# A nanobody against a plasmid stabilization protein

The target is a plasmid stabilization protein from Hyphomicrobiales: MTYRVTRRPRARKDLVALWSLIAADNETAADGVLDRIEGILRMLGEHPEAGRNRDEVSAGLRSFPVGNSVLFYRLQSDRLILVRVLSYGQDIEGAAFQ

The binder is a nanobody, which starts as: QVQLQESGGGLVEAGGSLRLSCLGSGLTSSIFAYGWFRQAPGKEREFVASIDTDGGNTNYADSVKGRFTISRDNAKNTVYLQMSSLKPEDTAVYYCAGFLGRDGHVWGQGTQVTVSS

Modelled complex:
Amino acid sequence: MTYRVTRRPRARKDLVALWSLIAADNETAADGVLDRIEGILRMLGEHPEAGRNRDEVSAGLRSFPVGNSVLFYRLQSDRLILVRVLSYGQDIEGAAFQ
Amino acid sequence: QVQLQESGGGLVEAGGSLRLSCLGSGLTSSIFAYGWFRQAPGKEREFVASIDTDGGNTNYADSVKGRFTISRDNAKNTVYLQMSSLKPEDTAVYYCAGFLGRDGHVWGQGTQVTVSS
Repeated sequence: MTYRVTRRPRARKDLVALWSLIAADNETAADGVLDRIEGILRMLGEHPEAGRNRDEVSAGLRSFPVGNSVLFYRLQSDRLILVRVLSYGQDIEGAAFQ
Repeated sequence: QVQLQESGGGLVEAGGSLRLSCLGSGLTSSIFAYGWFRQAPGKEREFVASIDTDGGNTNYADSVKGRFTISRDNAKNTVYLQMSSLKPEDTAVYYCAGFLGRDGHVWGQGTQVTVSS
């Protein structure tokens, strides 16, 4: 079963912030990071179980690492919903996962 | 163009071990991560493990965590799946995948693993 990938507004903001941070030094590298994230999201749409269960953070939350980032997502009906994109080591306790 | 070829499959007793290999050829520099997937008869292909080419970050399906280890040898352009404590439910065709970003995935032909009880 293939899940349709969608992005919450906050996840879109996370992606813009990530791009902007890297692009300050290297715009091509910034584009590459987003390209890799898009490829992994496509894979997760086909294999939503690949992400680690993160119920200890929030019920139904799953995560998958890409480079120095971690994708956080939920499954709802036939949709994979990207909730947040955070850096490794970023404090997830204070982050919103809606 | 990128090509992947799996090897190392076979018949093994439950509790045994097996090491799969995935040899990359062609434009392998375009691959930013590798994955292993498997498909049992009558089932959908499922994710097994993945490894980044840059940071070496790994991820595993819950069903194989602690039993399987993915690793990579950059010099040989080869990704490995070390499988241990094998179970009959691990029986499947195992596929190597190379992730290309927005260009999608490249798949190998698959290698059969059969675990007898």

Residues are numbered sequentially along each chain, not by an antibody scheme. The site on the target comprises a helix running through D35, R36, I40, R42 and M43, a loop carrying H47 and A50, and a strand from F64 to V66 that leads into G67. The nanobody covers it with all three CDRs and with framework residues such as F37 and F47.

Every structure here is computed, and every gain, loss or tie is a computational estimate rather than a measurement. Each mutant is built on, and compared with, the parent sequence, meaning the best design so far.

## CDR1 and CDR2 beside the target strand

D54R+N59G scores far below the starting design, and no reliable binding mode emerges. In the parent, binder D54 forms a salt bridge with target R36, while binder N59 hydrogen-bonds to the backbone of target A50 and rests on F64 and P65. Arginine would bring like charges together and glycine has no side chain to pack, so either substitution could be responsible.

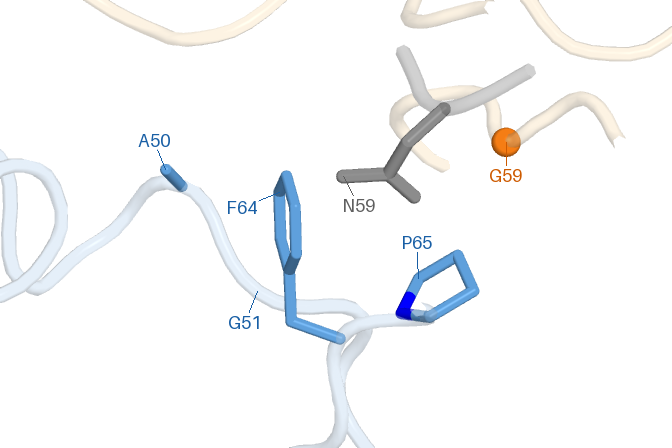
N59G near target A50, F64 and P65, with the old side chain in gray, the new residue in orange and the target in blue. The close-ups each come from a single predicted structure, whose polar contacts are dashed; the description keeps to bonds found in a majority of the models.

A33M is predicted to strengthen binding. The alanine in CDR1 makes no persistent contact, whereas methionine reaches target I40 and F64. Its flexible, nonpolar side chain probably fills spare room between helix and strand. This mutant becomes the parent sequence.

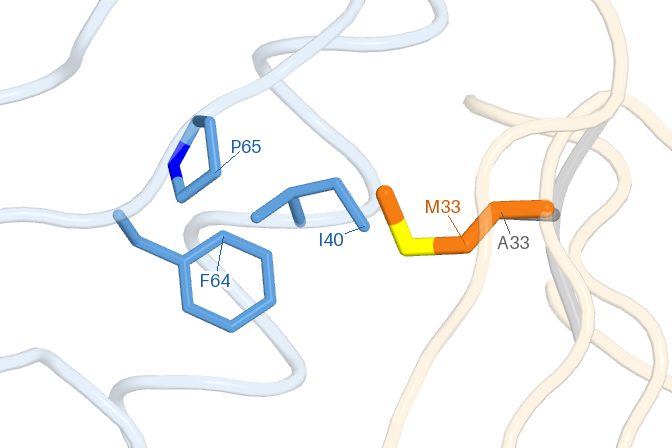
A33M beside target I40, F64 and P65.

## CDR3 along the target helix

F99P+R102F ranks much lower, and the complex can no longer be modelled with confidence. Binder F99 had lain against target M43, and binder R102 had paired with the charge of target D35 while its backbone bonded to R42. The mutant gives up both an aromatic contact and a salt bridge, and proline may also distort CDR3.

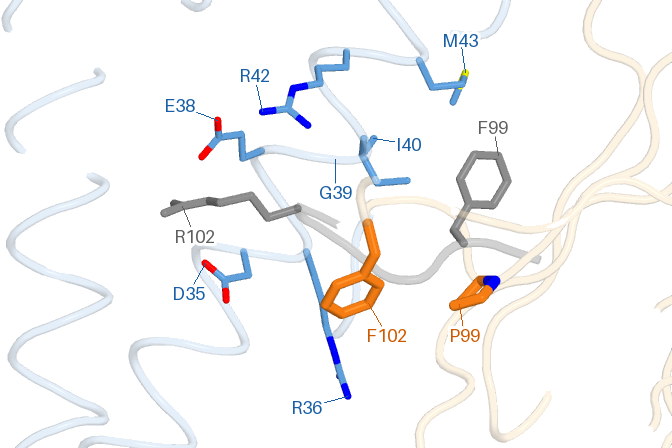
F99P+R102F laid onto the earlier pose, near target D35, I40, R42 and M43.

S50V+R102K is predicted to weaken binding severely, again leaving the pose uncertain. Binder S50 only grazes target F64, and lysine keeps the positive charge that R102 offers target D35. The branched valine may crowd its surroundings, or lysine may fit less well, but the known contacts do not settle it.

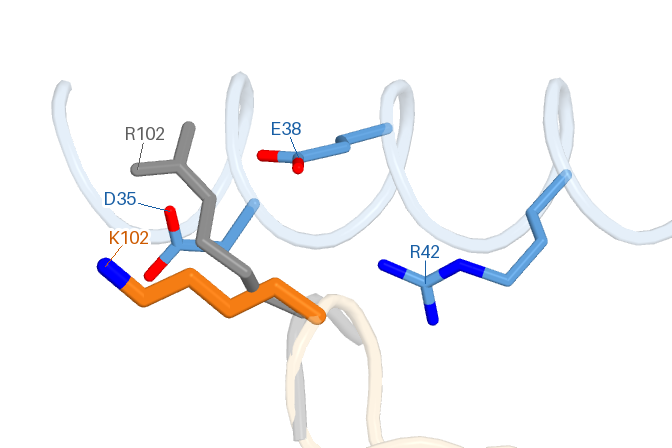
R102K with target D35, E38 and R42.

G101R scores far below the parent sequence. Binder G101 skims target D35, R36 and G39; the arginine leans on D35 but brings its charge close to R36. The nanobody shifts, gaining contacts from H105 to target E46 and from W107 to target H47. Meanwhile binder D52 loses its bond to the target G67 backbone, and binder N59 lets go of target A50 and F64. Bulk and repulsion at the helix seem to pull CDR2 out of place.

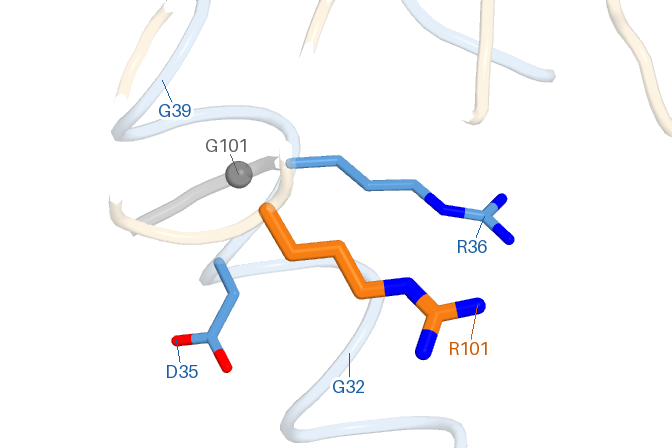
G101R against target G32, D35, R36 and G39.

D52E+R102S is predicted to boost binding and is carried forward. The longer binder E52 keeps the hydrogen bond to the target G67 backbone and adds packing against V66. Binder S102 gives up the salt bridge but hydrogen-bonds to target D35 through its side chain, while its backbone bonds to both D35 and R42. The salt bridge is evidently dispensable in this combination, though the gain cannot be assigned to either substitution alone.

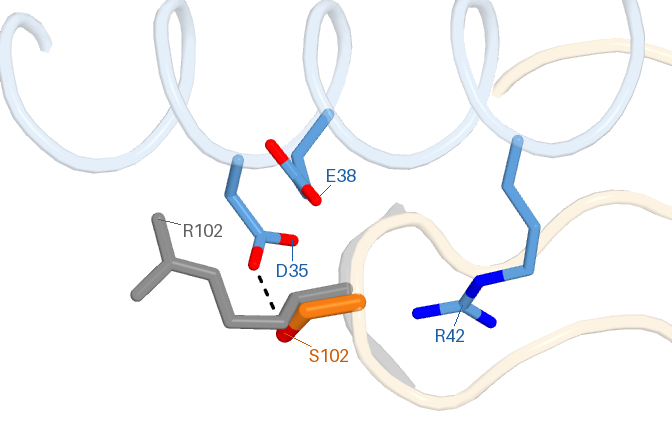
R102S next to target D35, E38 and R42.

## The hydrophobic patch and its borders

M33W ranks far lower, with no dependable model of the complex. Methionine fits against target I40 and F64, and the rigid indole is probably too large for that space. Taken with alanine, this suggests that binder position 33 suits a nonpolar side chain of intermediate size.

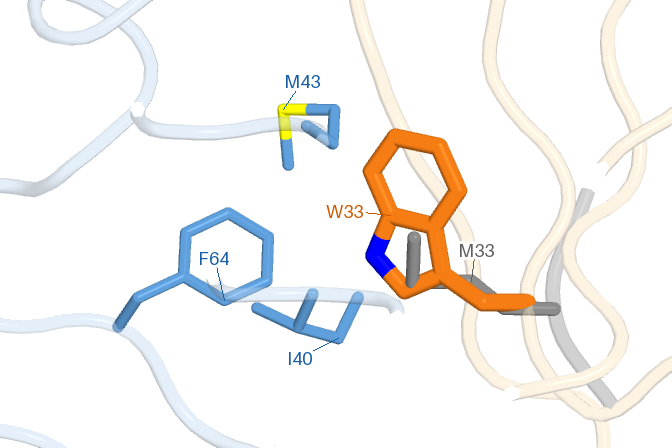
M33W among target I40, M43 and F64.

F32L is predicted to diminish binding sharply, and the nanobody finds no convincing placement. The ring of binder F32 lies across target R36 and I40. Leucine is still hydrophobic, so what is missing is probably the broad, flat aromatic face, which suits both an arginine and an aliphatic neighbour.

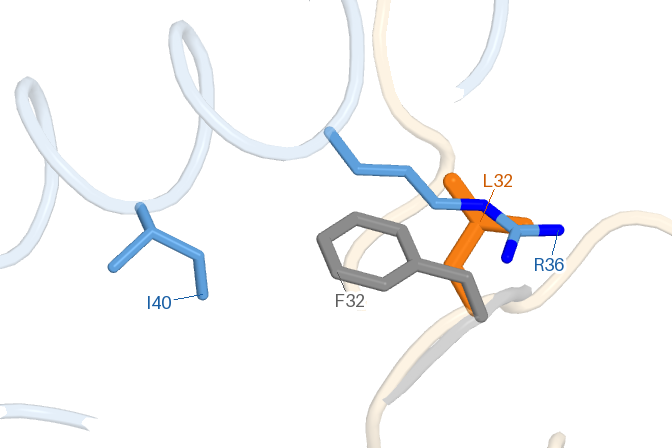
F32L laid onto the earlier pose, beside target R36 and I40.

S50T+N57G scores level with the parent sequence, which is retained. Binder T50 brushes target F64 just as serine does, and G57 drops the asparagine's hydrogen bond to the target G67 backbone. That bond appears expendable, perhaps because binder E52 also engages G67.

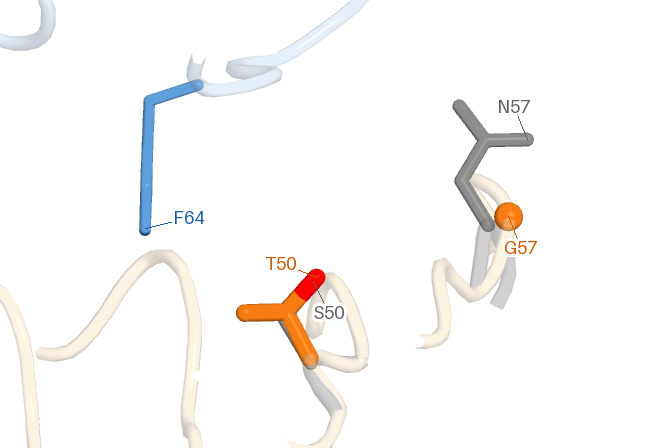
S50T+N57G near target F64, with the old binder laid onto the new pose.

F32R+H105N ranks much lower and yields no trustworthy pose. Arginine replaces the ring on target R36 and I40 with a charge likely to repel the former and ill suited to the latter. Binder H105 has only marginal contact with target E46. Given the leucine result, position 32 is the likelier cause, although it is not isolated here.

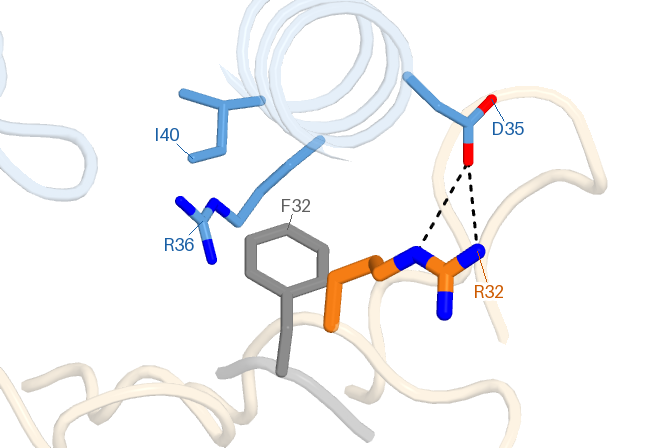
F32R facing target D35, R36 and I40.

## Hydrogen bonds to the strand and helix

N59Y+S102H is predicted to weaken binding. Binder Y59 stays on target P65 and bonds to the G67 backbone, but loses the asparagine's contacts with target A50 and F64. Binder H102 keeps the backbone bond to target R42, yet only packs against D35, where serine makes hydrogen bonds. Both larger side chains disturb existing contacts, and either may contribute.

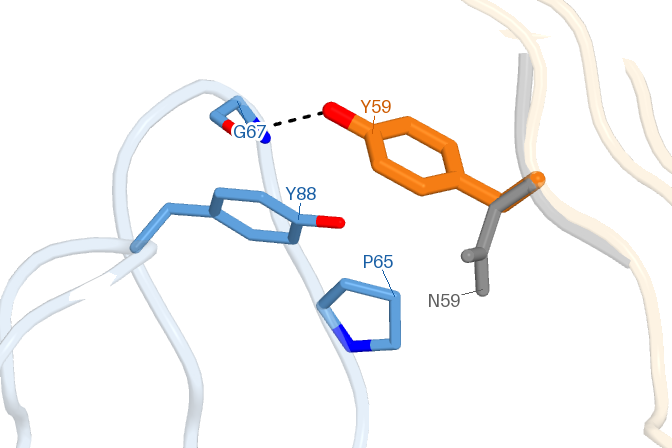
N59Y near target P65, G67 and Y88, with the old binder laid onto the new pose.

S102F on its own scores below the parent sequence. The binder backbone still bonds to target D35, but the side-chain hydrogen bond is gone, as is the backbone bond to target R42. A small hydroxyl group seems to suit this charged stretch of helix better than a nonpolar ring.

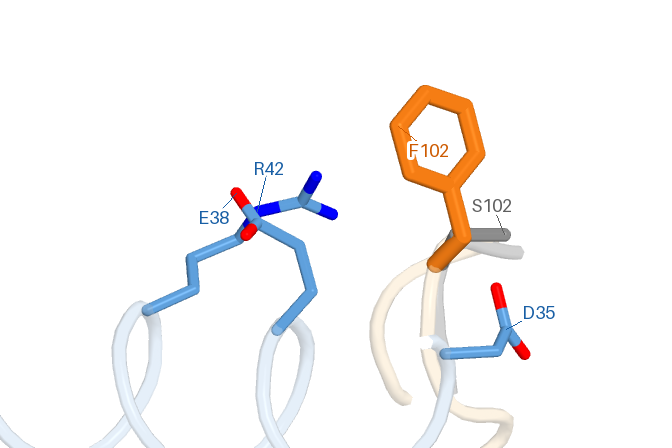
S102F alongside target D35, E38 and R42.

E52W+G104K is predicted to diminish binding greatly. Binder W52 packs against target P65 and V66 but loses the hydrogen bond to G67. Binder K104 makes no lasting contact, where glycine lightly touches target R42, and binder S102 picks up packing on target E38. The added packing does not compensate; the lost bond or a stiffer CDR3 could explain the drop.

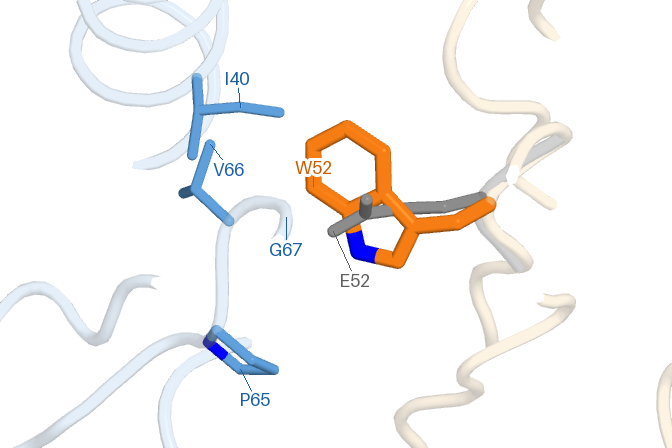
E52W by target I40, P65, V66 and G67.

## CDR3 and the neighbouring loops

D103R+H105A ranks higher and becomes the parent sequence. Binder R103 is only at the fringe of target R42, as the aspartate is, and A105 gives up the histidine's faint contact with target E46. These contacts do not explain the improvement. A change in loop conformation or overall charge is possible, and neither substitution can be credited separately.

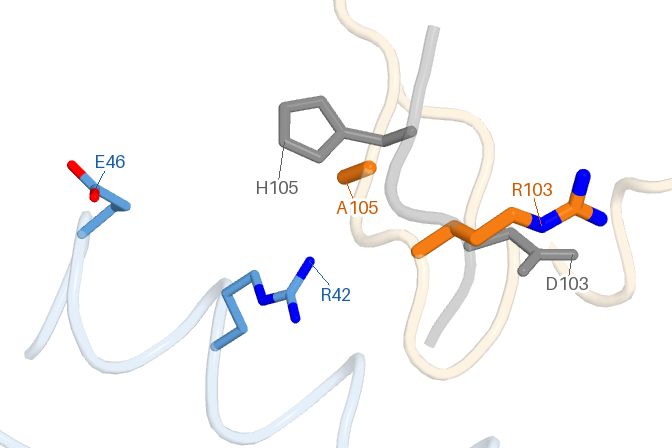
D103R+H105A near target R42 and E46.

With F99V, the design scores far below its parent. Binder F99 covers target I40 and M43, whereas the short valine packs only against G39. Binder D54 regains a salt bridge with target R36, which does not make up the difference. The phenyl ring's reach across the hydrophobic face of the helix appears to be what counts.

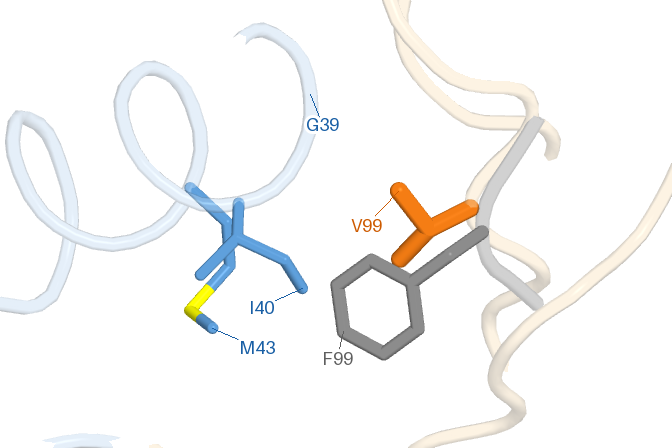
F99V over target G39, I40 and M43.

T53V leaves predicted binding essentially unchanged, so threonine stays. Neither side chain has a persistent contact with the target, and exchanging a hydroxyl for a methyl barely alters the shape of this CDR2 residue.

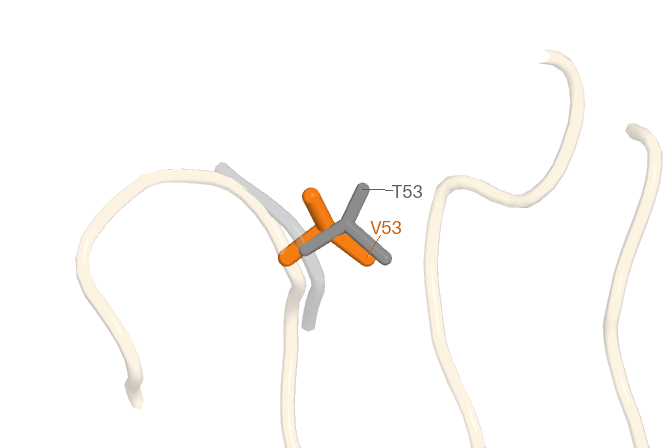
T53V, with no target residue close enough to be drawn.

G101D+R103E is predicted to weaken binding substantially. Binder D101 forms a salt bridge with target R36, and E103 remains peripheral to target R42, but binder S102 loses its side-chain and backbone bonds to target D35. Since both charges at position 101 accompany large drops, a lack of room is a plausible common cause, although E103 may contribute here.

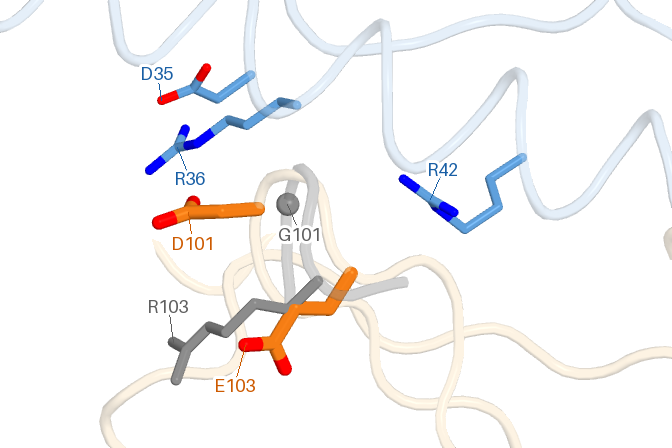
G101D+R103E with target D35, R36 and R42.

F32I+G101S ranks far lower, and its binding mode is unresolved. Isoleucine removes the aromatic face from target R36 and I40, while serine adds a side chain where glycine passes close to the target helix. Both positions have proved sensitive on their own, so the loss cannot be apportioned.

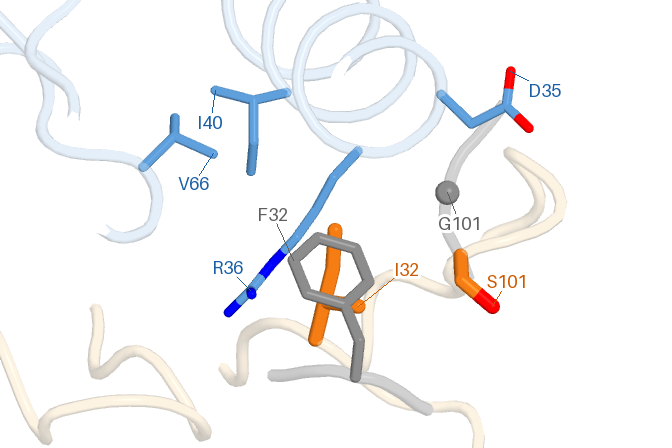
F32I+G101S near target D35, R36, I40 and V66.

## The whole interface

The best design carries A33M+D52E+R102S+D103R+H105A: QVQLQESGGGLVEAGGSLRLSCLGSGLTSSIFMYGWFRQAPGKEREFVASIETDGGNTNYADSVKGRFTISRDNAKNTVYLQMSSLKPEDTAVYYCAGFLGSRGAVWGQGTQVTVSS

It ranks far above the start, and its interface is predicted with confidence. In this model, framework F37, F47 and W107 together cover target M43, H47, A50 and F64, and binder D62 forms a salt bridge with target R52. The earlier packing of binder M33 is not among the steady contacts here, so its role is less certain.

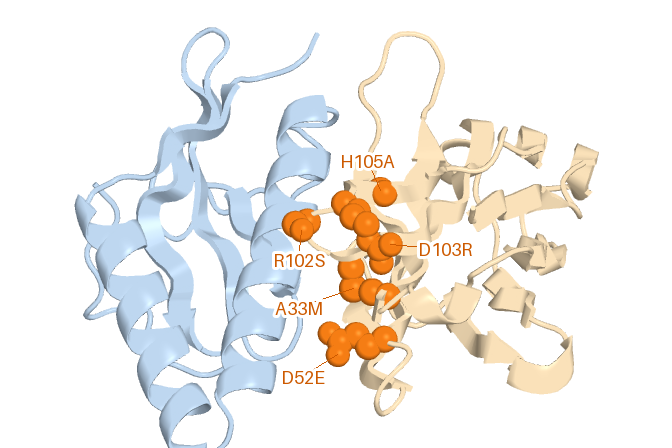
The final complex, with the target in pale blue, the binder in pale orange and the side chains that differ from the start as orange spheres.

For this target, the predictions favor aromatic cover of the helix: binder F32 on target R36 and I40, and binder F99 on target I40 and M43. Methionine is preferred at binder position 33 over both alanine and tryptophan. Around that core, they favor glycine at 101, a small hydrogen-bonding serine at 102 facing target D35, and a carboxylate at 52 that reaches the target G67 backbone. Asparagine at 59, against target P65, is worth keeping, though it is never changed alone, and R103 with A105 is supported only as a pair.

Binder positions 53 and 57 appear more tolerant. The predictions argue against aliphatic replacements for the two CDR phenylalanines, bulky rings at 33 or 102, positive charge close to target R36, and any new contact gained at the expense of the hydrogen bonds to target D35 and G67.